Researcher: The target is a nuclear transport factor 2 family protein from Leptospira: MNQNQNLQGNNTQSLEETFKTFIGEIDSRQVESLENRFHDQFLDHVSVSGISEMIVSNKEKYIQSLREGKIGGIPRNIQIKSLDIIENFGIVTANLESNLMQFQTQYSFLWTDGRWKVIHALVAAKKN

The starting binder is a nanobody: QVQLVESGGRLVQTGGSLRLSCAASGDLSSIDMMGWFRQAPGKEREFVAAISRSTGIPYYADSVAGRFTISRDNAKNTVALQMNSLKPEDTAIYYCAAGPGFLKLLTTPYWGQGTQVTVSS

Co-folded model of the target and the binder:
């Protein structure tokens, strides 16, 4: 009961639950659920170990890449390193790991319209 | 099912140049990335270069950046790798690879048969 009420506010419990759900939805390609997870101004920047160029996506490209199978669809273990709240921003630093790749990440969320929406991701990816 | 056929591998001298080509056929509807990996004797297959068919954005391994150039011809469903300033350590079997996105290319691509490049000292 009390834990569910904490999931309805701007706090670390709701941020953590939102982050874990968000990663799970990407990893299972639940695109319909993901439409409301992203802020319209979302950007991510992905660096891959040993590769000189960076992958950059906005919301539209990211969601389309999920639909087309270019990304997502592989379960990942989540190790949250830190959760920080700065006014209406939530910052998650986490390591993600699949059987194929490792990801060191920082995700930024904005508390708006009564929910956390992802606005930015920094991702360092490495093939196992 | 995707088929990839490489061509152009041969013997060249250190400092020389070589152009590889890869032709793709079959069901390419889910394929956005095409590129090249290489495997030297006794070593694991390593990424060399790739290019997006939709955007033309290229990606290079740090070890070849500045020396190799990848290009595409979407009308013929081909990619080419121009290799300049070749070194003996570039000696390998070069494999064409294809996948739906860059990370999938790195992990679970479709493979060609390979073409041998040998750089003599």
């Amino acid at each position: 009961m009390n834990q569910n009420q904490n999931l309805q506010g701007n706090n670390t419990q709701s941020l953590e639950e939102t982050f874990k759900t968000f990663i799970g939805e990407i990893d299972s390609r639940q695109v319909e659920s993901l439409e409301n997870r992203f802020h319209d101004q979302f950007l991510d920047h992905v660096s891959v170990s040993g590769i000189s160029e960076m992958i950059v996506s906005n919301k539209e490209k990211y969601i389309q890449s999920l639909r087309e199978g270019k990304i997502g669809g592989i379960p990942r273990n989540i190790q949250i390193k830190s959760l920080d709240i700065i006014e209406n921003f939530g910052i998650v630093t986490a390591n993600l790991e699949s059987n194929l790749m490792q990801f060191q990440t920082q995700y930024s969320f904005l508390w708006t319209d009564g929910r956390w929406k992802v606005i930015h991701a920094l991702v360092a990816a490495k093939k196992n | 099912q995707v088929q990839l056929v490489e061509s152009g591998g041969r013997l060249v001298q250190t400092g020389g140049s070589l152009r590889l080509s890869c032709a793709a056929s079959g069901d390419l509807s889910s394929i956005d990335m095409m590129g090249w990996f290489r495997q030297a004797p006794g070593k694991e297959r390593e990424f060399v270069a790739a290019i997006s068919r939709s955007t033309g954005i290229p990606y290079y391994a740090d070890s070849v950046a500045g020396r190799f150039t990848i290009s595409r011809d979407n009308a013929k469903n081909t990619v080419a790798l121009q290799m300049n300033s070749l070194k003996p350590e570039d000696t390998a079997i070069y494999y064409c690879a294809a996948g739906p996105g860059f990370l999938k290319l790195l992990t679970t691509p479709y493979w060609g048969q390979g073409t041998q490049v040998t750089v003599s000292s």

Where do they meet?

Modeller: At target strands bearing V48, E53, I55, M101 and K127, and loops bearing G50, I51, S52, K70 and L100. Numbering is sequential along each chain, not by an antibody scheme. Every structure and outcome here is a model's prediction, untested by experiment.

Researcher: With this nanobody as the baseline, what does P100N in CDR3 do?

Modeller: Predicted binding is essentially unchanged. Like proline, asparagine rests against target K70, and it adds hydrogen bonds to the target's E68 and G69 backbone. Binder K104 loses its bond to target G72, which may offset that.

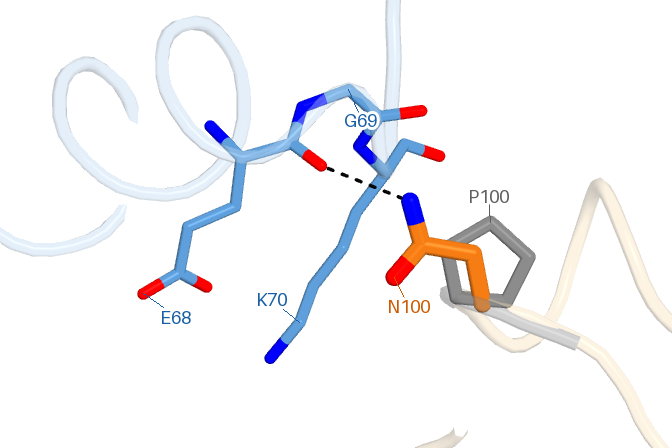
P100N beside target E68, G69 and K70, with the old side chain gray, the new one orange and target residues blue. Dashes in these pictures mark polar contacts in a single prediction; some don't hold up in repeat predictions, and the text doesn't count them.

Researcher: And Y59I+T107H, spanning CDR2 and CDR3?

Modeller: Computed binding goes down sharply. In the baseline, the tyrosine lies against target I51, E53 and I55, and the threonine against target L100 and M101. The design has no reliable placement, and neither mutation can be singled out.

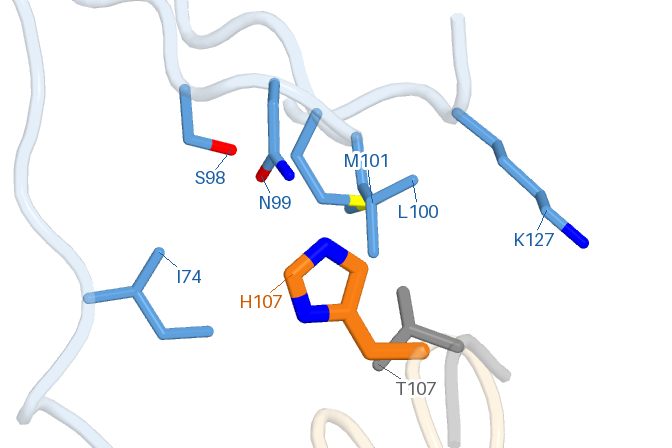
T107H near target S98, L100 and M101.

Researcher: What about Y59I+L106I?

Modeller: Predicted binding is reduced. CDR3 position 106 keeps its backbone hydrogen bond to target K127, but binder I59 only grazes target I51 and E53. Losing the broad aromatic ring is the likelier cause.

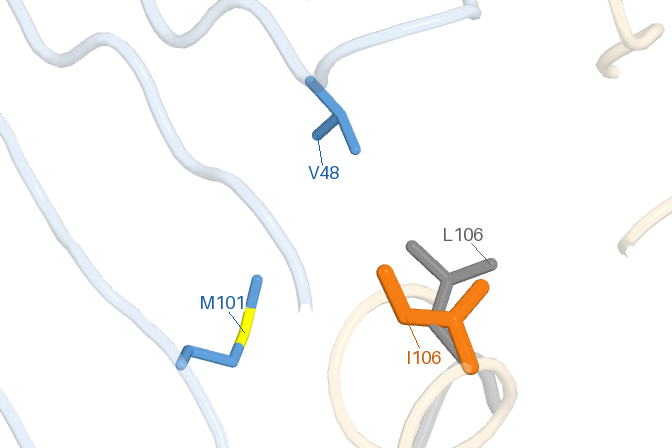
L106I beside target V48 and M101.

Researcher: How does G101A+F102N in CDR3 fare?

Modeller: It is far less likely to bind, by the model. The glycine skims target K70, while the phenylalanine covers target V48, I51 and I55. Polar asparagine probably suits that greasy patch poorly, though the pose is uncertain and alanine may contribute.

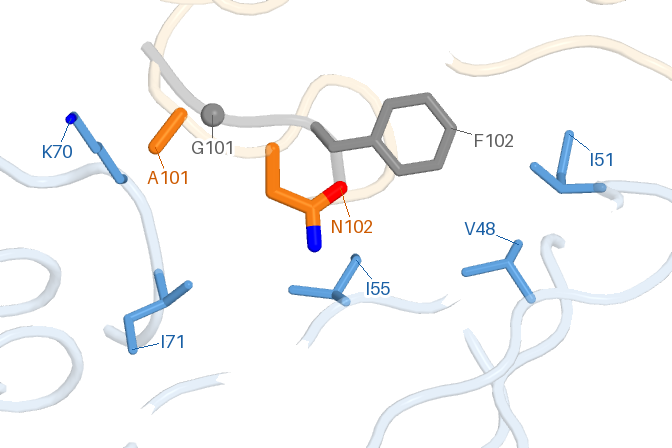
G101A+F102N laid onto the earlier design's pose, with target V48, I51, I55 and K70.

Researcher: And G101K+K104R, in the same loop?

Modeller: Computed binding drops steeply. Binder K104 already sits near the like charge of target R29, and position 101 is beside target K70. More positive charge could be repelled, but there is no dependable pose to confirm it.

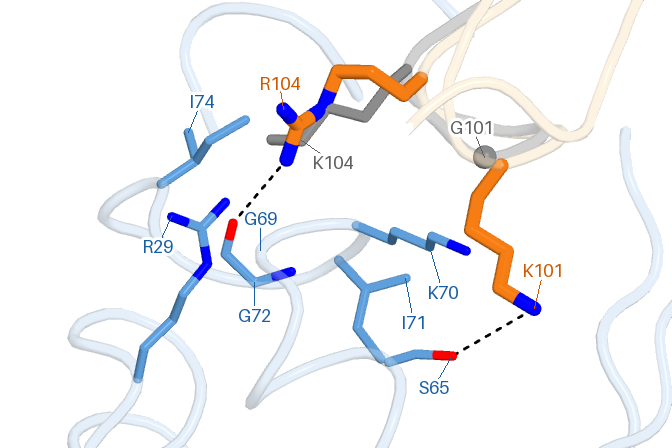
G101K+K104R near target R29, K70 and G72.

Researcher: What happens with D32Y in CDR1?

Modeller: Predicted binding is greatly reduced. Aspartate forms a salt bridge with target K70, which neutral tyrosine cannot make, and the model finds no convincing arrangement.

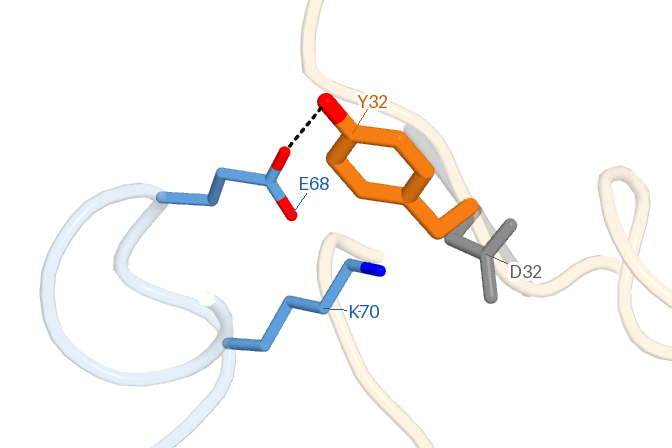
D32Y beside target E68 and K70.

Researcher: And the smaller D32A?

Modeller: Computed binding again goes far down. Alanine still touches target K70, without the salt bridge. Since large and small neutral replacements both fare badly, the charge seems to be what matters.

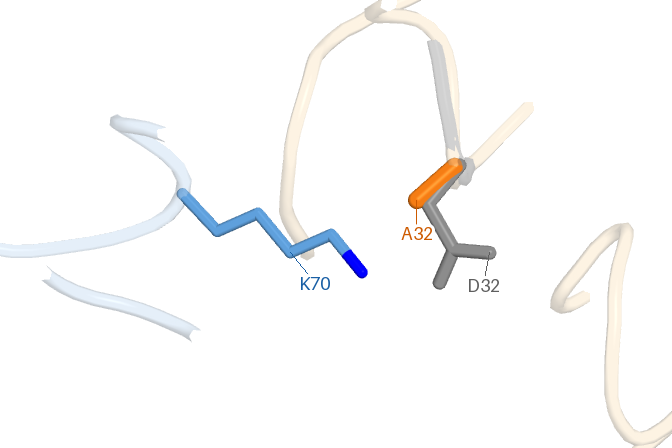
D32A beside target K70.

Researcher: What does Y59W+P100V do?

Modeller: By the model, it is much less likely to bind. It replaces the tyrosine on target I51, E53 and I55 and the proline on target K70. Tryptophan may be too bulky, but with no trustworthy pose either mutation could be responsible.

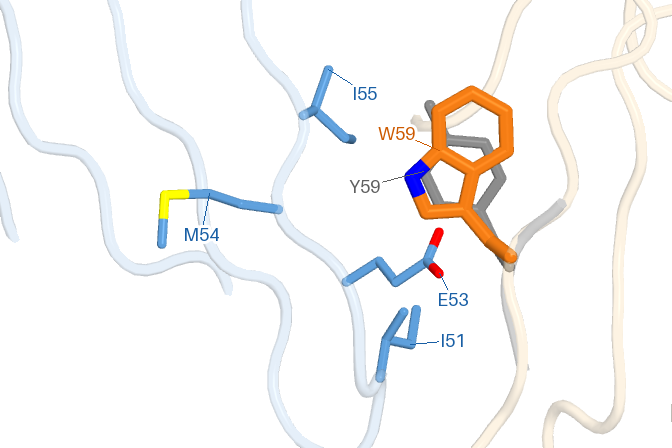
Y59W near target I51, E53 and I55.

Researcher: And D32M+T107N?

Modeller: Predicted binding falls heavily, and the placement is uncertain. Methionine cannot pair its charge with target K70, having none, which could suffice as an explanation. The effect of asparagine at target L100 and M101 cannot be separated.

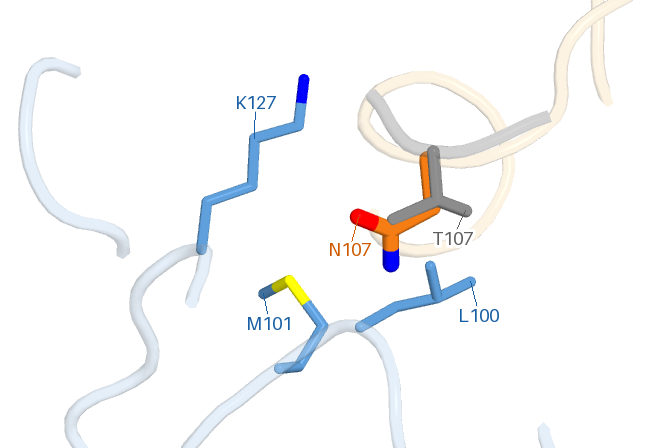
T107N near target L100, M101 and K127.

Researcher: What about K104V?

Modeller: Computed binding holds about level, so the starting nanobody remains the baseline. Valine removes the positive charge near target R29 but gives up the hydrogen bond to target G72, merely brushing G69 and K70. The effects may cancel.

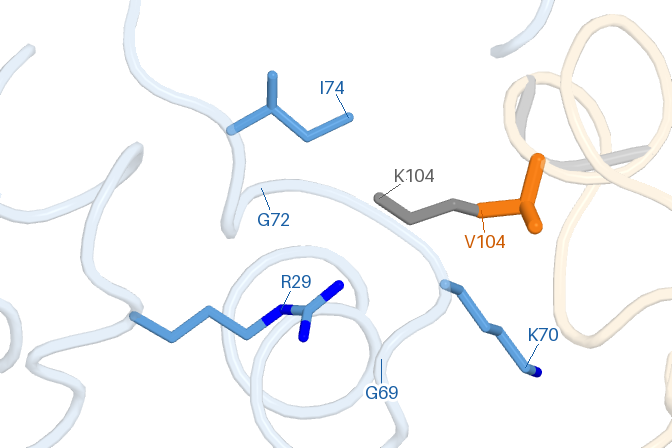
K104V among target R29, G69, K70 and G72.

Researcher: And T55D in CDR2?

Modeller: Predicted binding is improved, and this becomes the baseline. Threonine has no steady contact, whereas aspartate just reaches K61 on a target helix. Charge attraction is plausible, though no salt bridge appears. Binder Y60 gains a hydrogen bond to target S52, but it also does so in designs that bring no benefit.

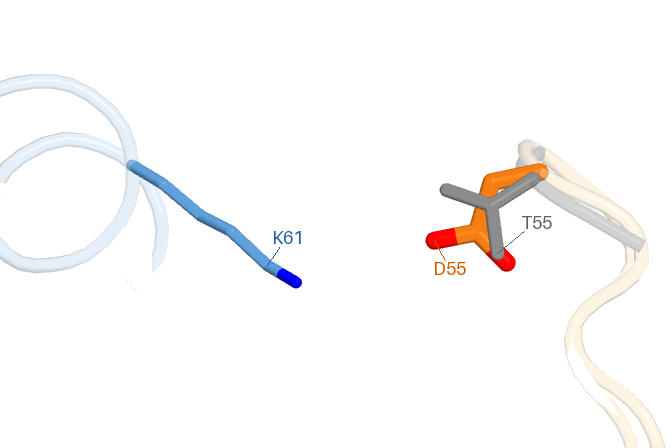
T55D beside target K61.

Researcher: What does L103R in CDR3 do?

Modeller: Computed binding goes down a long way. Leucine sits against target M101. Arginine keeps that contact and adds target F103, but brings its charge close to target R76, and repulsion probably outweighs the packing.

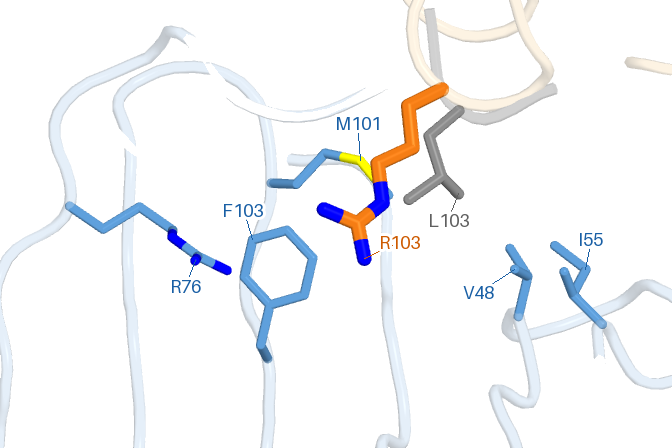
L103R near target R76, M101 and F103.

Researcher: How about F102L+K104I?

Modeller: The design is more likely to bind, by the model, and both mutations join T55D in the baseline. Leucine keeps hydrophobic contact with target I55, though it covers less than phenylalanine. Isoleucine gives up lysine's contacts with target I71 and G72 but removes the charge near R29. Binder D62 also gains a hydrogen bond to target S52, while binder Y60 loses its extra one. Neither mutation can take sole credit.

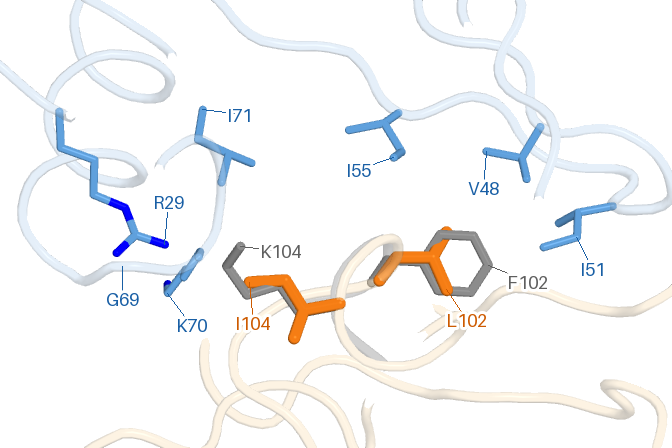
F102L+K104I with target R29, I51, I55 and K70.

Researcher: And Y59L+L106F?

Modeller: Predicted binding is strongly reduced. Position 59 trades target I55 for I51. Phenylalanine reaches target V48 but loses the backbone bond to K127, and binder D62 loses contacts with target G50 and S52. The new packing apparently fails to compensate.

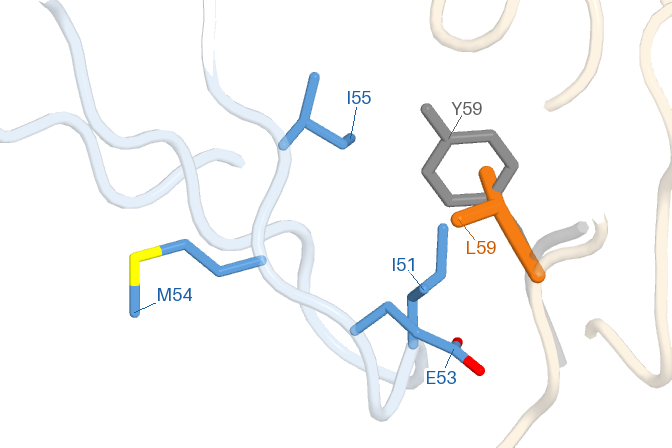
Y59L near target I51, E53 and I55.

Researcher: What does Y59T do alone?

Modeller: Computed binding falls sharply. Tyrosine's contacts with target E53 and I55 give way to one with I51, and the nanobody shifts. This suggests the ring helps seat the binder.

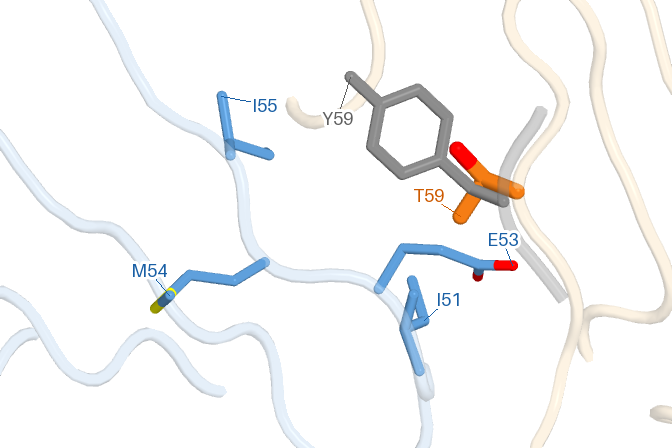
Y59T near target I51, E53 and I55.

Researcher: And Y59I+T107E?

Modeller: The model makes it far less likely to bind. Glutamate keeps threonine's contacts, reaches target I74, and hydrogen-bonds to target S98 and the L100 backbone. However, isoleucine scarcely meets target I51 and E53, and binder Y60 loses its backbone bonds to target S52 and E53. Those losses probably dominate.

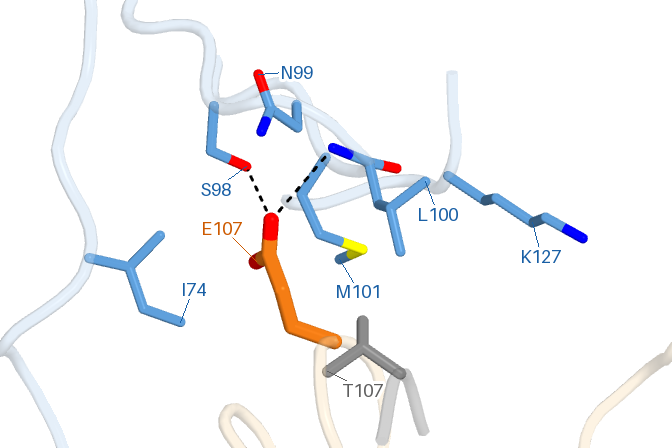
T107E among target I74, S98, L100 and M101.

Researcher: What about P100N+L106I?

Modeller: Computed binding goes up, and both mutations are kept. Where proline only skims the target, asparagine hydrogen-bonds to the target's E68 and G69 backbone and rests on K70. Isoleucine loosens contact with target I51 and loses the bond to K127, while binder I104 and T108 settle against target K70 and L100, respectively. P100N alone makes little difference to the starting nanobody, so the gain may depend on L106I or the earlier mutations.

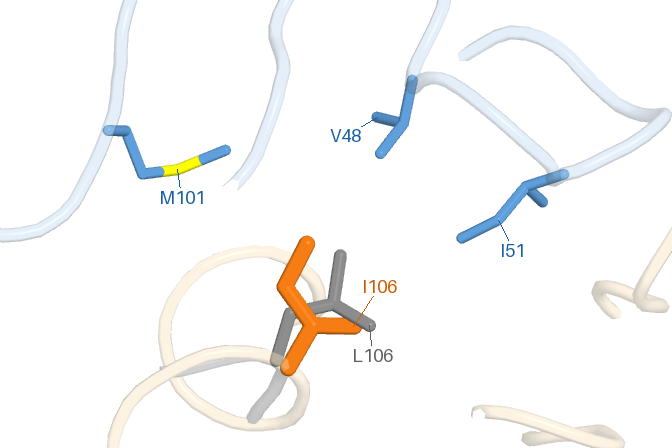
L106I beside target V48, I51 and M101.

Researcher: Which design is best overall?

Modeller: T55D+P100N+F102L+K104I+L106I, with a confidently modelled interface and predicted binding far above the start: QVQLVESGGRLVQTGGSLRLSCAASGDLSSIDMMGWFRQAPGKEREFVAAISRSDGIPYYADSVAGRFTISRDNAKNTVALQMNSLKPEDTAIYYCAAGNGLLILITTPYWGQGTQVTVSS

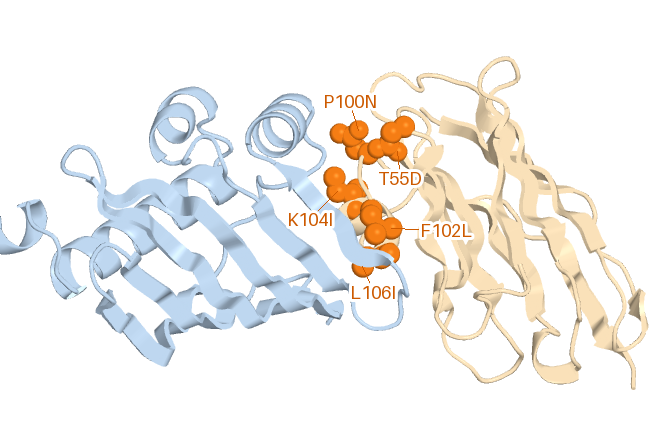
The final complex, with the target pale blue, the binder pale orange and side chains that differ from the start as orange spheres.

Researcher: So what does this target want from a binder?

Modeller: The predictions favor aspartate at binder position 32 to pair with target K70, and tyrosine at 59 against target I51 and E53. The framework matters too: binder F47 meets target I51, while binder Y60 and D62 hydrogen-bond along target G50, S52 and E53. Aspartate at 55, near target K61, helps as well.

In CDR3, they favor hydrophobic side chains at 102 and 103, facing target I51, I55 and M101, with threonine retained at 107 against target L100 and M101. Asparagine at 100 and isoleucines at 104 and 106 are supported only in combination. They argue against neutralizing position 32, replacing the tyrosine at 59, or adding positive charge near target R76. Less certainly, they also disfavor a polar residue at 102 and extra positive charge beside target K70.